Q: The target is human NEDD8, with this sequence: MLIKVKTLTGKEIEIDIEPTDKVERIKERVEEKEGIPPQQQRLIYSGKQMNDEKTAADYKILGGSVLHLVLALRGG

The starting minibinder is: SGKRRLIRWLREAEDRIARAAGRDGAKVRNAVKIVIKIVRESDDDVDFDMLYEVFLALLDTFGIDDDELKRRFRRLLDEWKREQQ

Modelled complex:
């Protein structure tokens, strides 16, 4: 299923995931597109920060869902 | 719902926080507006530690290094949580 990841600057990227994919896998797909290491990524959906060990299905993510990406370790 | 009240709380604080930022007021106002958007798009059970971290990340993105603004926003969220108990 296709989902969108929206950055703080308004950029949207589209990634293809399965309901069984863990959040850590979602972060890996973001890395493939944006070059941001997963440990620097915070993914937010429906007002909650997503836990790496949970799956997309655990957060009820569907096709067309929009996740917010917030960077945790932005060194100058 | 509590979400609607939280949005109102953040809107009322937006001007005060932006004024405290001085020259950075417009950027800080935008940061608060983004936090409000995340709350609006959430379910009623919003993670306040996440909101604080979003605000910090936005200040960093905008190049604002102001610990008083960070503490002021944290206090705002803590006061909201206390008001809801």
């Amino acid at each position: 299923m296709l989902i969108k990841v929206k950055t703080l600057t308004g950029k949207e990227i589209e990634i293809d995931i399965e309901p069984t994919d863990k959040v850590e896998r979602i972060k890996e797909r973001v890395e493939e597109k944006e070059g941001i290491p997963p440990q620097q990524q915070r993914l937010i959906y429906s007002g909650k920060q997503m836990n790496d060990e949970k799956t997309a299905a655990d957060y009820k993510i569907l096709g067309g869902s929009v996740l917010h990406l917030v960077l945790a370790l932005r060194g100058g | 719902s509590g979400k609607r009240r939280l949005i109102r709380w953040l809107r009322e604080a937006e001007d005060r926080i932006a004024r405290a930022a001085g020259r950075d007021g417009a950027k800080v106002r935008n940061a608060v507006k983004i936090v409000i958007k995340i709350v609006r798009e959430s379910d009623d059970d919003v993670d306040f530690d996440m909101l604080y971290e979003v605000f910090l990340a936005l200040l960093d993105t905008f190049g604002i290094d102001d610990d008083e603004l960070k503490r002021r926003f944290r206090r705002l969220l803590d006061e909201w949580k206390r008001e809801q108990q």

A: All structures and binding effects here are computed rather than measured, so they may be mistaken.

Q: In the first trial, is S42V+L56E better, worse, or the same as the starting sequence for binding?

A: Worse, by prediction. The binder's loop residue Ser42 becomes hydrophobic, and Leu56 in helix 3 becomes acidic. Neither version can be placed reliably on NEDD8, so contacts cannot explain the drop. The start remains the parent sequence.

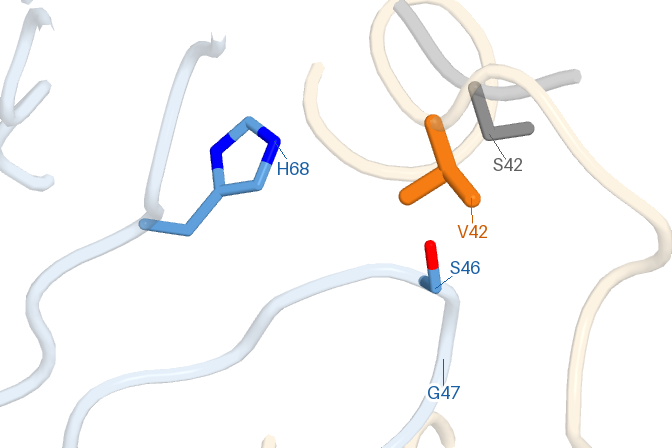
S42V near target Ser46, Gly47 and His68, with the old binder laid onto the new pose, the old side chain gray, the new one orange and target residues blue. Throughout, dashed lines are the polar contacts of just the one model drawn; the description keeps to bonds found in a majority of the models.

Q: Is T61D worth synthesizing if my goal is tighter binding?

A: Probably not; predicted binding looks about the same. The mutation adds a negative charge in place of Thr61 in the binder's helix 3, and the binding mode stays uncertain. It is not kept.

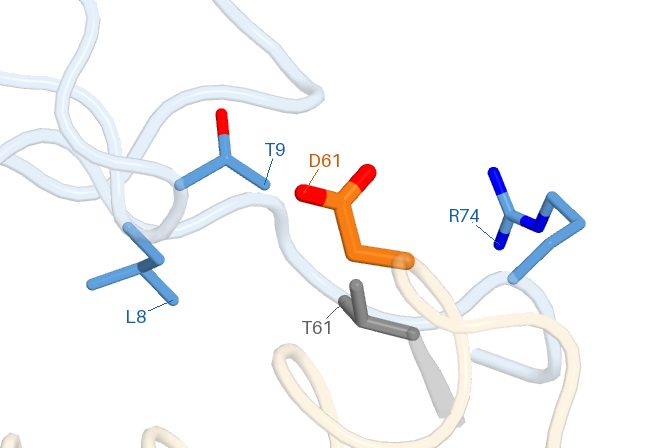
T61D with target Leu8, Thr9 and Arg74.

Q: What does E41T+V54W+T61L do to the strength of the complex?

A: It is predicted to weaken it. The binder loses the charge of Glu41 in helix 2 and gains larger hydrophobic side chains at Val54 and Thr61 in helix 3. With no dependable pose and three simultaneous mutations, none can be singled out.

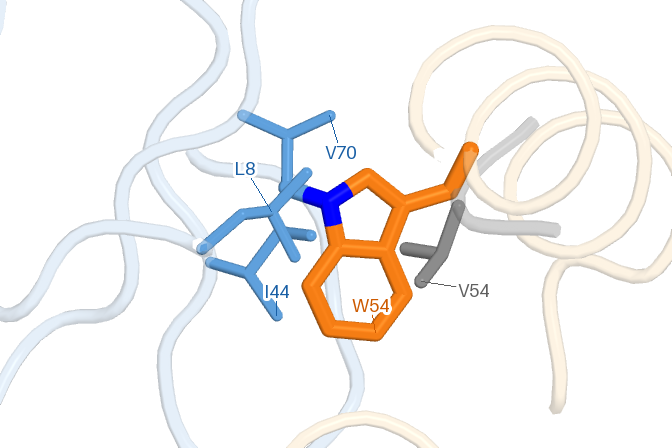
V54W with target Leu8, Ile44 and Val70.

Q: How does I38M+M50G compare with the parent sequence?

A: About the same in predicted binding. Binder Ile38 in helix 2 becomes a more flexible methionine, while Met50 in helix 3 loses its side chain. Neither design docks convincingly, so this says little about whether those positions matter. The parent sequence stays.

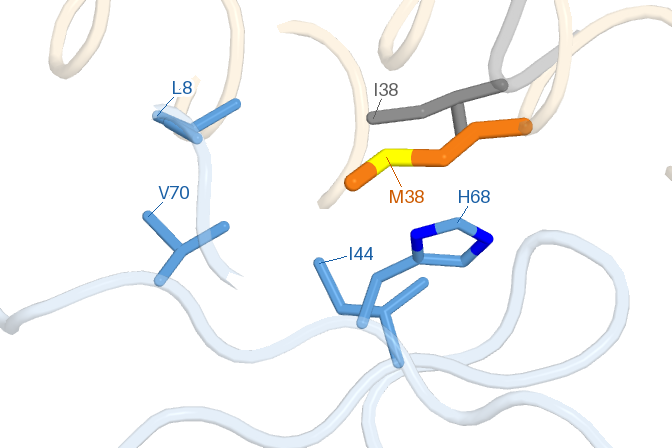
I38M with target Leu8, Ile44, His68 and Val70.

Q: Would S42N+F48D+M50F be worth making for tighter binding?

A: No, it is expected to bind worse. Besides the loop change at Ser42, the binder's helix 3 trades Phe48 for an acid and Met50 for an aromatic ring. The interface is unresolved before and after, leaving the cause open.

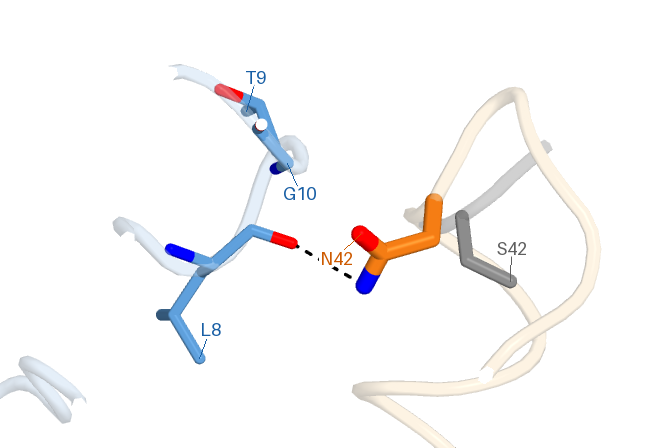
S42N with target Leu8, Thr9 and Gly10, the old binder laid onto the new pose.

Q: How does V46L affect the strength of the complex?

A: It probably weakens it, though this prediction is less certain. The binder's loop residue Val46 grows by one carbon, and there is no trustworthy pose to interpret. The start is still the parent sequence.

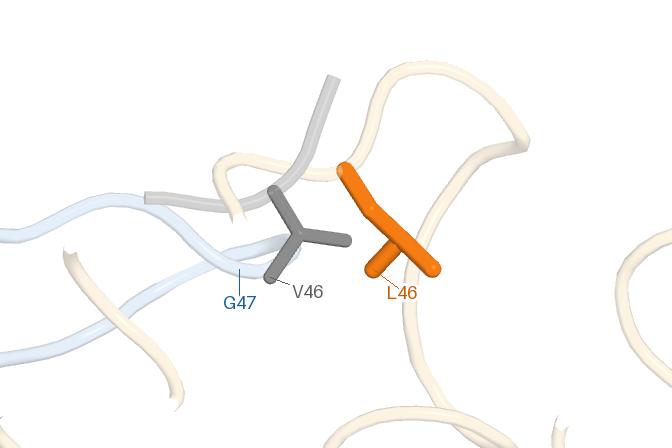
V46L with target Gly47.

Q: Is E53D+D60H better, worse, or the same for binding?

A: Far better, by prediction. The binder now has a well-defined position on NEDD8, with both mutated helix 3 residues at the interface. Its Asp53 lies against target Arg42 and forms a salt bridge with it, while its His60 rests on target Leu73.

Aspartate keeps glutamate's charge on a shorter, less flexible side chain, which may suit the distance to that arginine. A histidine ring is also plausibly a better neighbor for leucine than a carboxylate is. The trial cannot divide the credit, and both mutations enter the parent sequence.

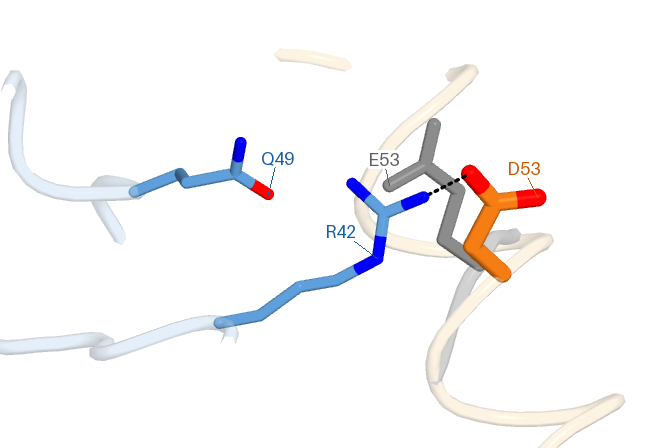
E53D with target Arg42 and Gln49.

Q: Is E41L worth synthesizing on that background?

A: No, it is predicted to bind far worse. In the parent sequence, Glu41 of helix 2 sits against Ser46 in a target loop. With leucine there, the whole binder loses its reliable placement. This suggests that the spot beside the serine prefers a polar partner. Glu41 stays.

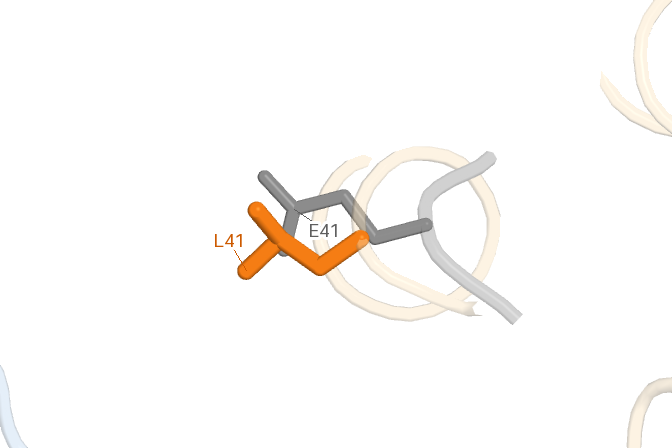
E41L with the old binder laid onto the new pose and no target residue near enough to draw.

Q: What does V54L do to the strength of the complex?

A: It weakens the modelled complex. Binder Val54 in helix 3 contacts Val70 on a target strand, and leucine keeps that contact while also reaching target Leu8. Elsewhere, target Lys48 gains a salt bridge with binder Asp45 and a contact with binder Met50.

However, binder Asp53 loses its packing and salt bridge with target Arg42, and binder Ser42 loses its hydrogen bond to the backbone of target Gly47. The larger side chain may shift the binder enough to trade useful interactions for poorer ones.

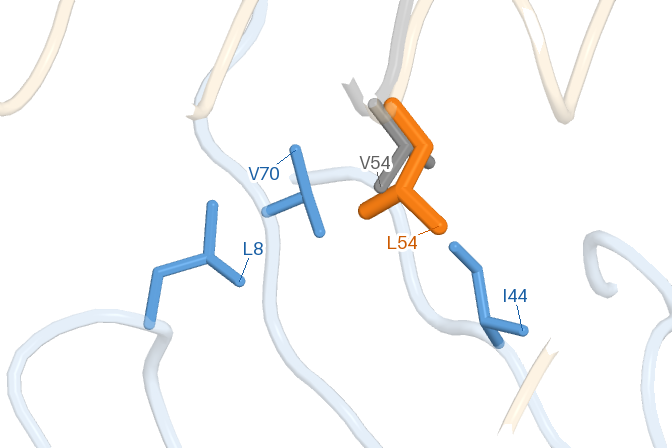
V54L with target Leu8, Ile44 and Val70.

Q: And is V54M better, worse, or the same as the parent sequence?

A: Far worse in the prediction. Where valine meets target Val70, methionine leaves the binder without a clear binding mode. Leucine and methionine are both hydrophobic but reach farther than valine, so the likely lesson is that this position needs a compact side chain. Val54 is retained.

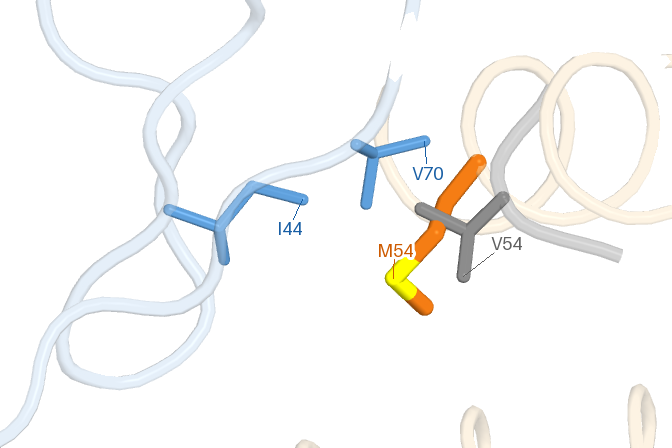
V54M with target Ile44 and Val70.

Q: If I want tighter binding, is H60Y worth making?

A: Yes, likely so; predicted binding improves. Binder His60 and its replacement Tyr60 both lie against target Leu73. The partner is unchanged, but tyrosine's larger ring may cover the leucine's nonpolar surface more fully. Tyr60 joins the parent sequence.

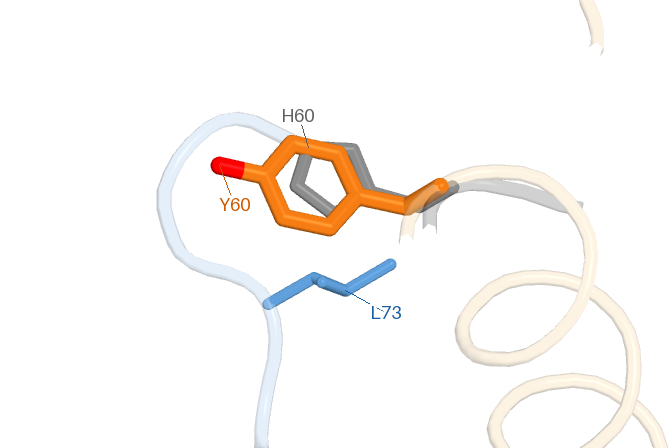
H60Y with target Leu73.

Q: What effect does Y60R have on the complex?

A: It is predicted to weaken it greatly. The binder gives up the ring that contacts target Leu73, and its pose becomes uncertain. A flexible, charged arginine is presumably a poor substitute against a hydrophobic side chain, so Tyr60 stays.

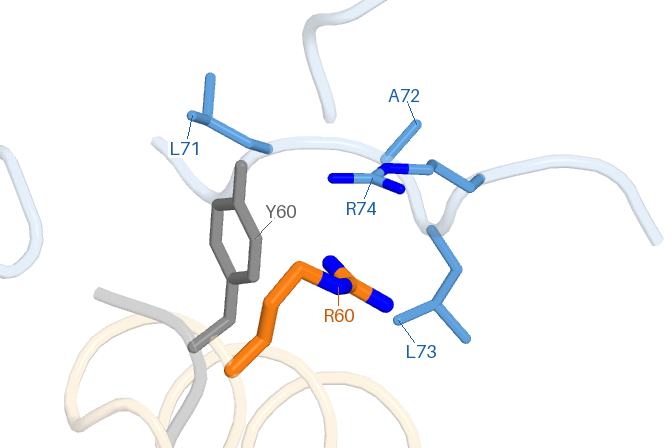
Y60R with target Leu71, Ala72, Leu73 and Arg74.

Q: Does I38S+L56V+Y60L bind better, worse, or the same?

A: Far worse, as computed. In the parent sequence, binder Ile38 nestles against Ile44 and His68 on the target's strands, while Tyr60 contacts target Leu73 and Leu56 only grazes it. The variant has no reliable pose. Replacing isoleucine with a small polar serine could be costly, as could losing the aromatic ring, but the trial isolates none of the mutations. All are discarded.

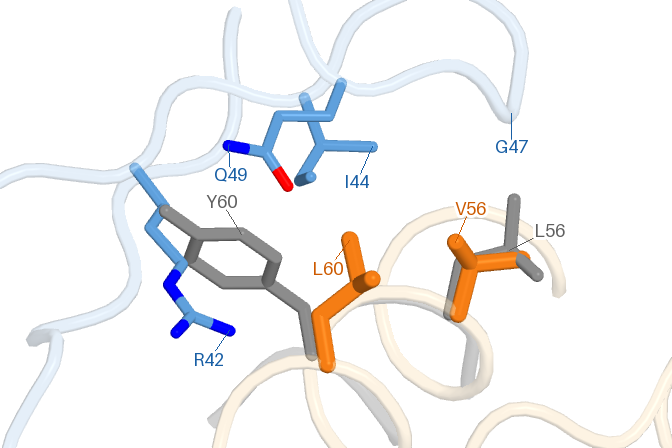
Y60L and L56V with target Arg42, Ile44, Gly47 and Gln49, the old binder laid onto the new pose.

Q: Is D47E worth synthesizing for a tighter complex?

A: Yes, it is expected to bind better. The binder's loop residue Asp47 only brushes target Gln49. Glu47 forms a hydrogen bond to that residue's backbone and lies against target Lys48, and binder Asp45 gains a backbone hydrogen bond with the same lysine. The extra methylene seems to supply the reach that aspartate lacks. The mutation is carried forward.

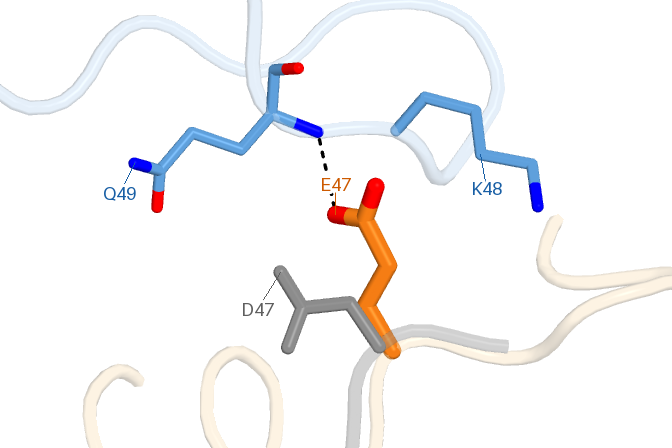
D47E with target Lys48 and Gln49.

Q: What does S42V+L56E+T61V do to the strength of the complex?

A: It strengthens it in the prediction. Each position goes from a glancing touch to closer packing: binder Val42 against target Gly47, Glu56 against target Leu73, and Val61 against target Thr9, where Thr61 only skims target Leu8 and Thr9. In exchange, binder Asp44 loses a backbone hydrogen bond with target Lys48, and binder Met50 loses contact with target Gln49.

The valines may offer better nonpolar surfaces to these target loops, and glutamate may pack through its methylene groups. S42V+L56E fares worse on the starting sequence, but both the background and T61V differ here, so Val61 cannot take sole credit. All three mutations are kept.

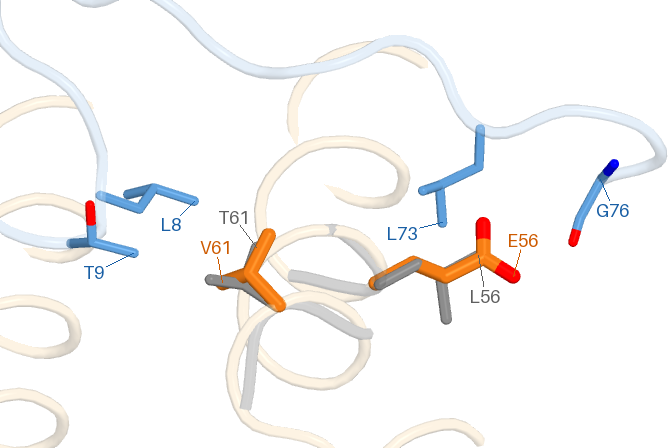
T61V and L56E with target Leu8, Thr9, Leu73 and Gly76.

Q: Which design is best overall?

A: The one carrying S42V+D47E+E53D+L56E+D60Y+T61V relative to the start. It is predicted to bind far better, with a confidently modelled interface.

Its sequence is: SGKRRLIRWLREAEDRIARAAGRDGAKVRNAVKIVIKIVREVDDDVEFDMLYDVFEALLYVFGIDDDELKRRFRRLLDEWKREQQ

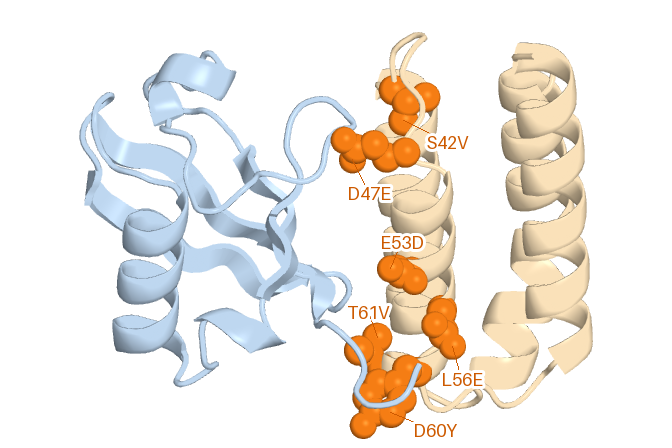
The whole final complex, with NEDD8 pale blue, the binder pale orange and side chains that differ from the start as orange spheres.

Q: What does this target want from a binder?

A: The predictions favor nonpolar coverage of the target's Leu8, Ile44, His68 and Val70 surface. Binder Ala31, Ile34 and Ile38 supply it from helix 2, and Met50 and a compact Val54 from helix 3, while Val61 and Phe62 cover target Thr9. Of these, only position 54 is tested alone in a well-defined complex.

Along helix 3, they also favor a short acid at position 53 for target Arg42 and an aromatic ring at position 60 for target Leu73, with tyrosine ahead of histidine and Glu56 packing alongside. In and near the binder's loop, the favored arrangement has polar Glu41 at target Ser46, Val42 at target Gly47, Asp43 in a salt bridge with target Lys48, and Glu47 reaching the backbone of target Gln49.

The predictions argue against leucine at binder position 41, longer side chains at 54 and arginine at 60. They also suggest that new contacts may not pay if they cost the salt bridge to target Arg42.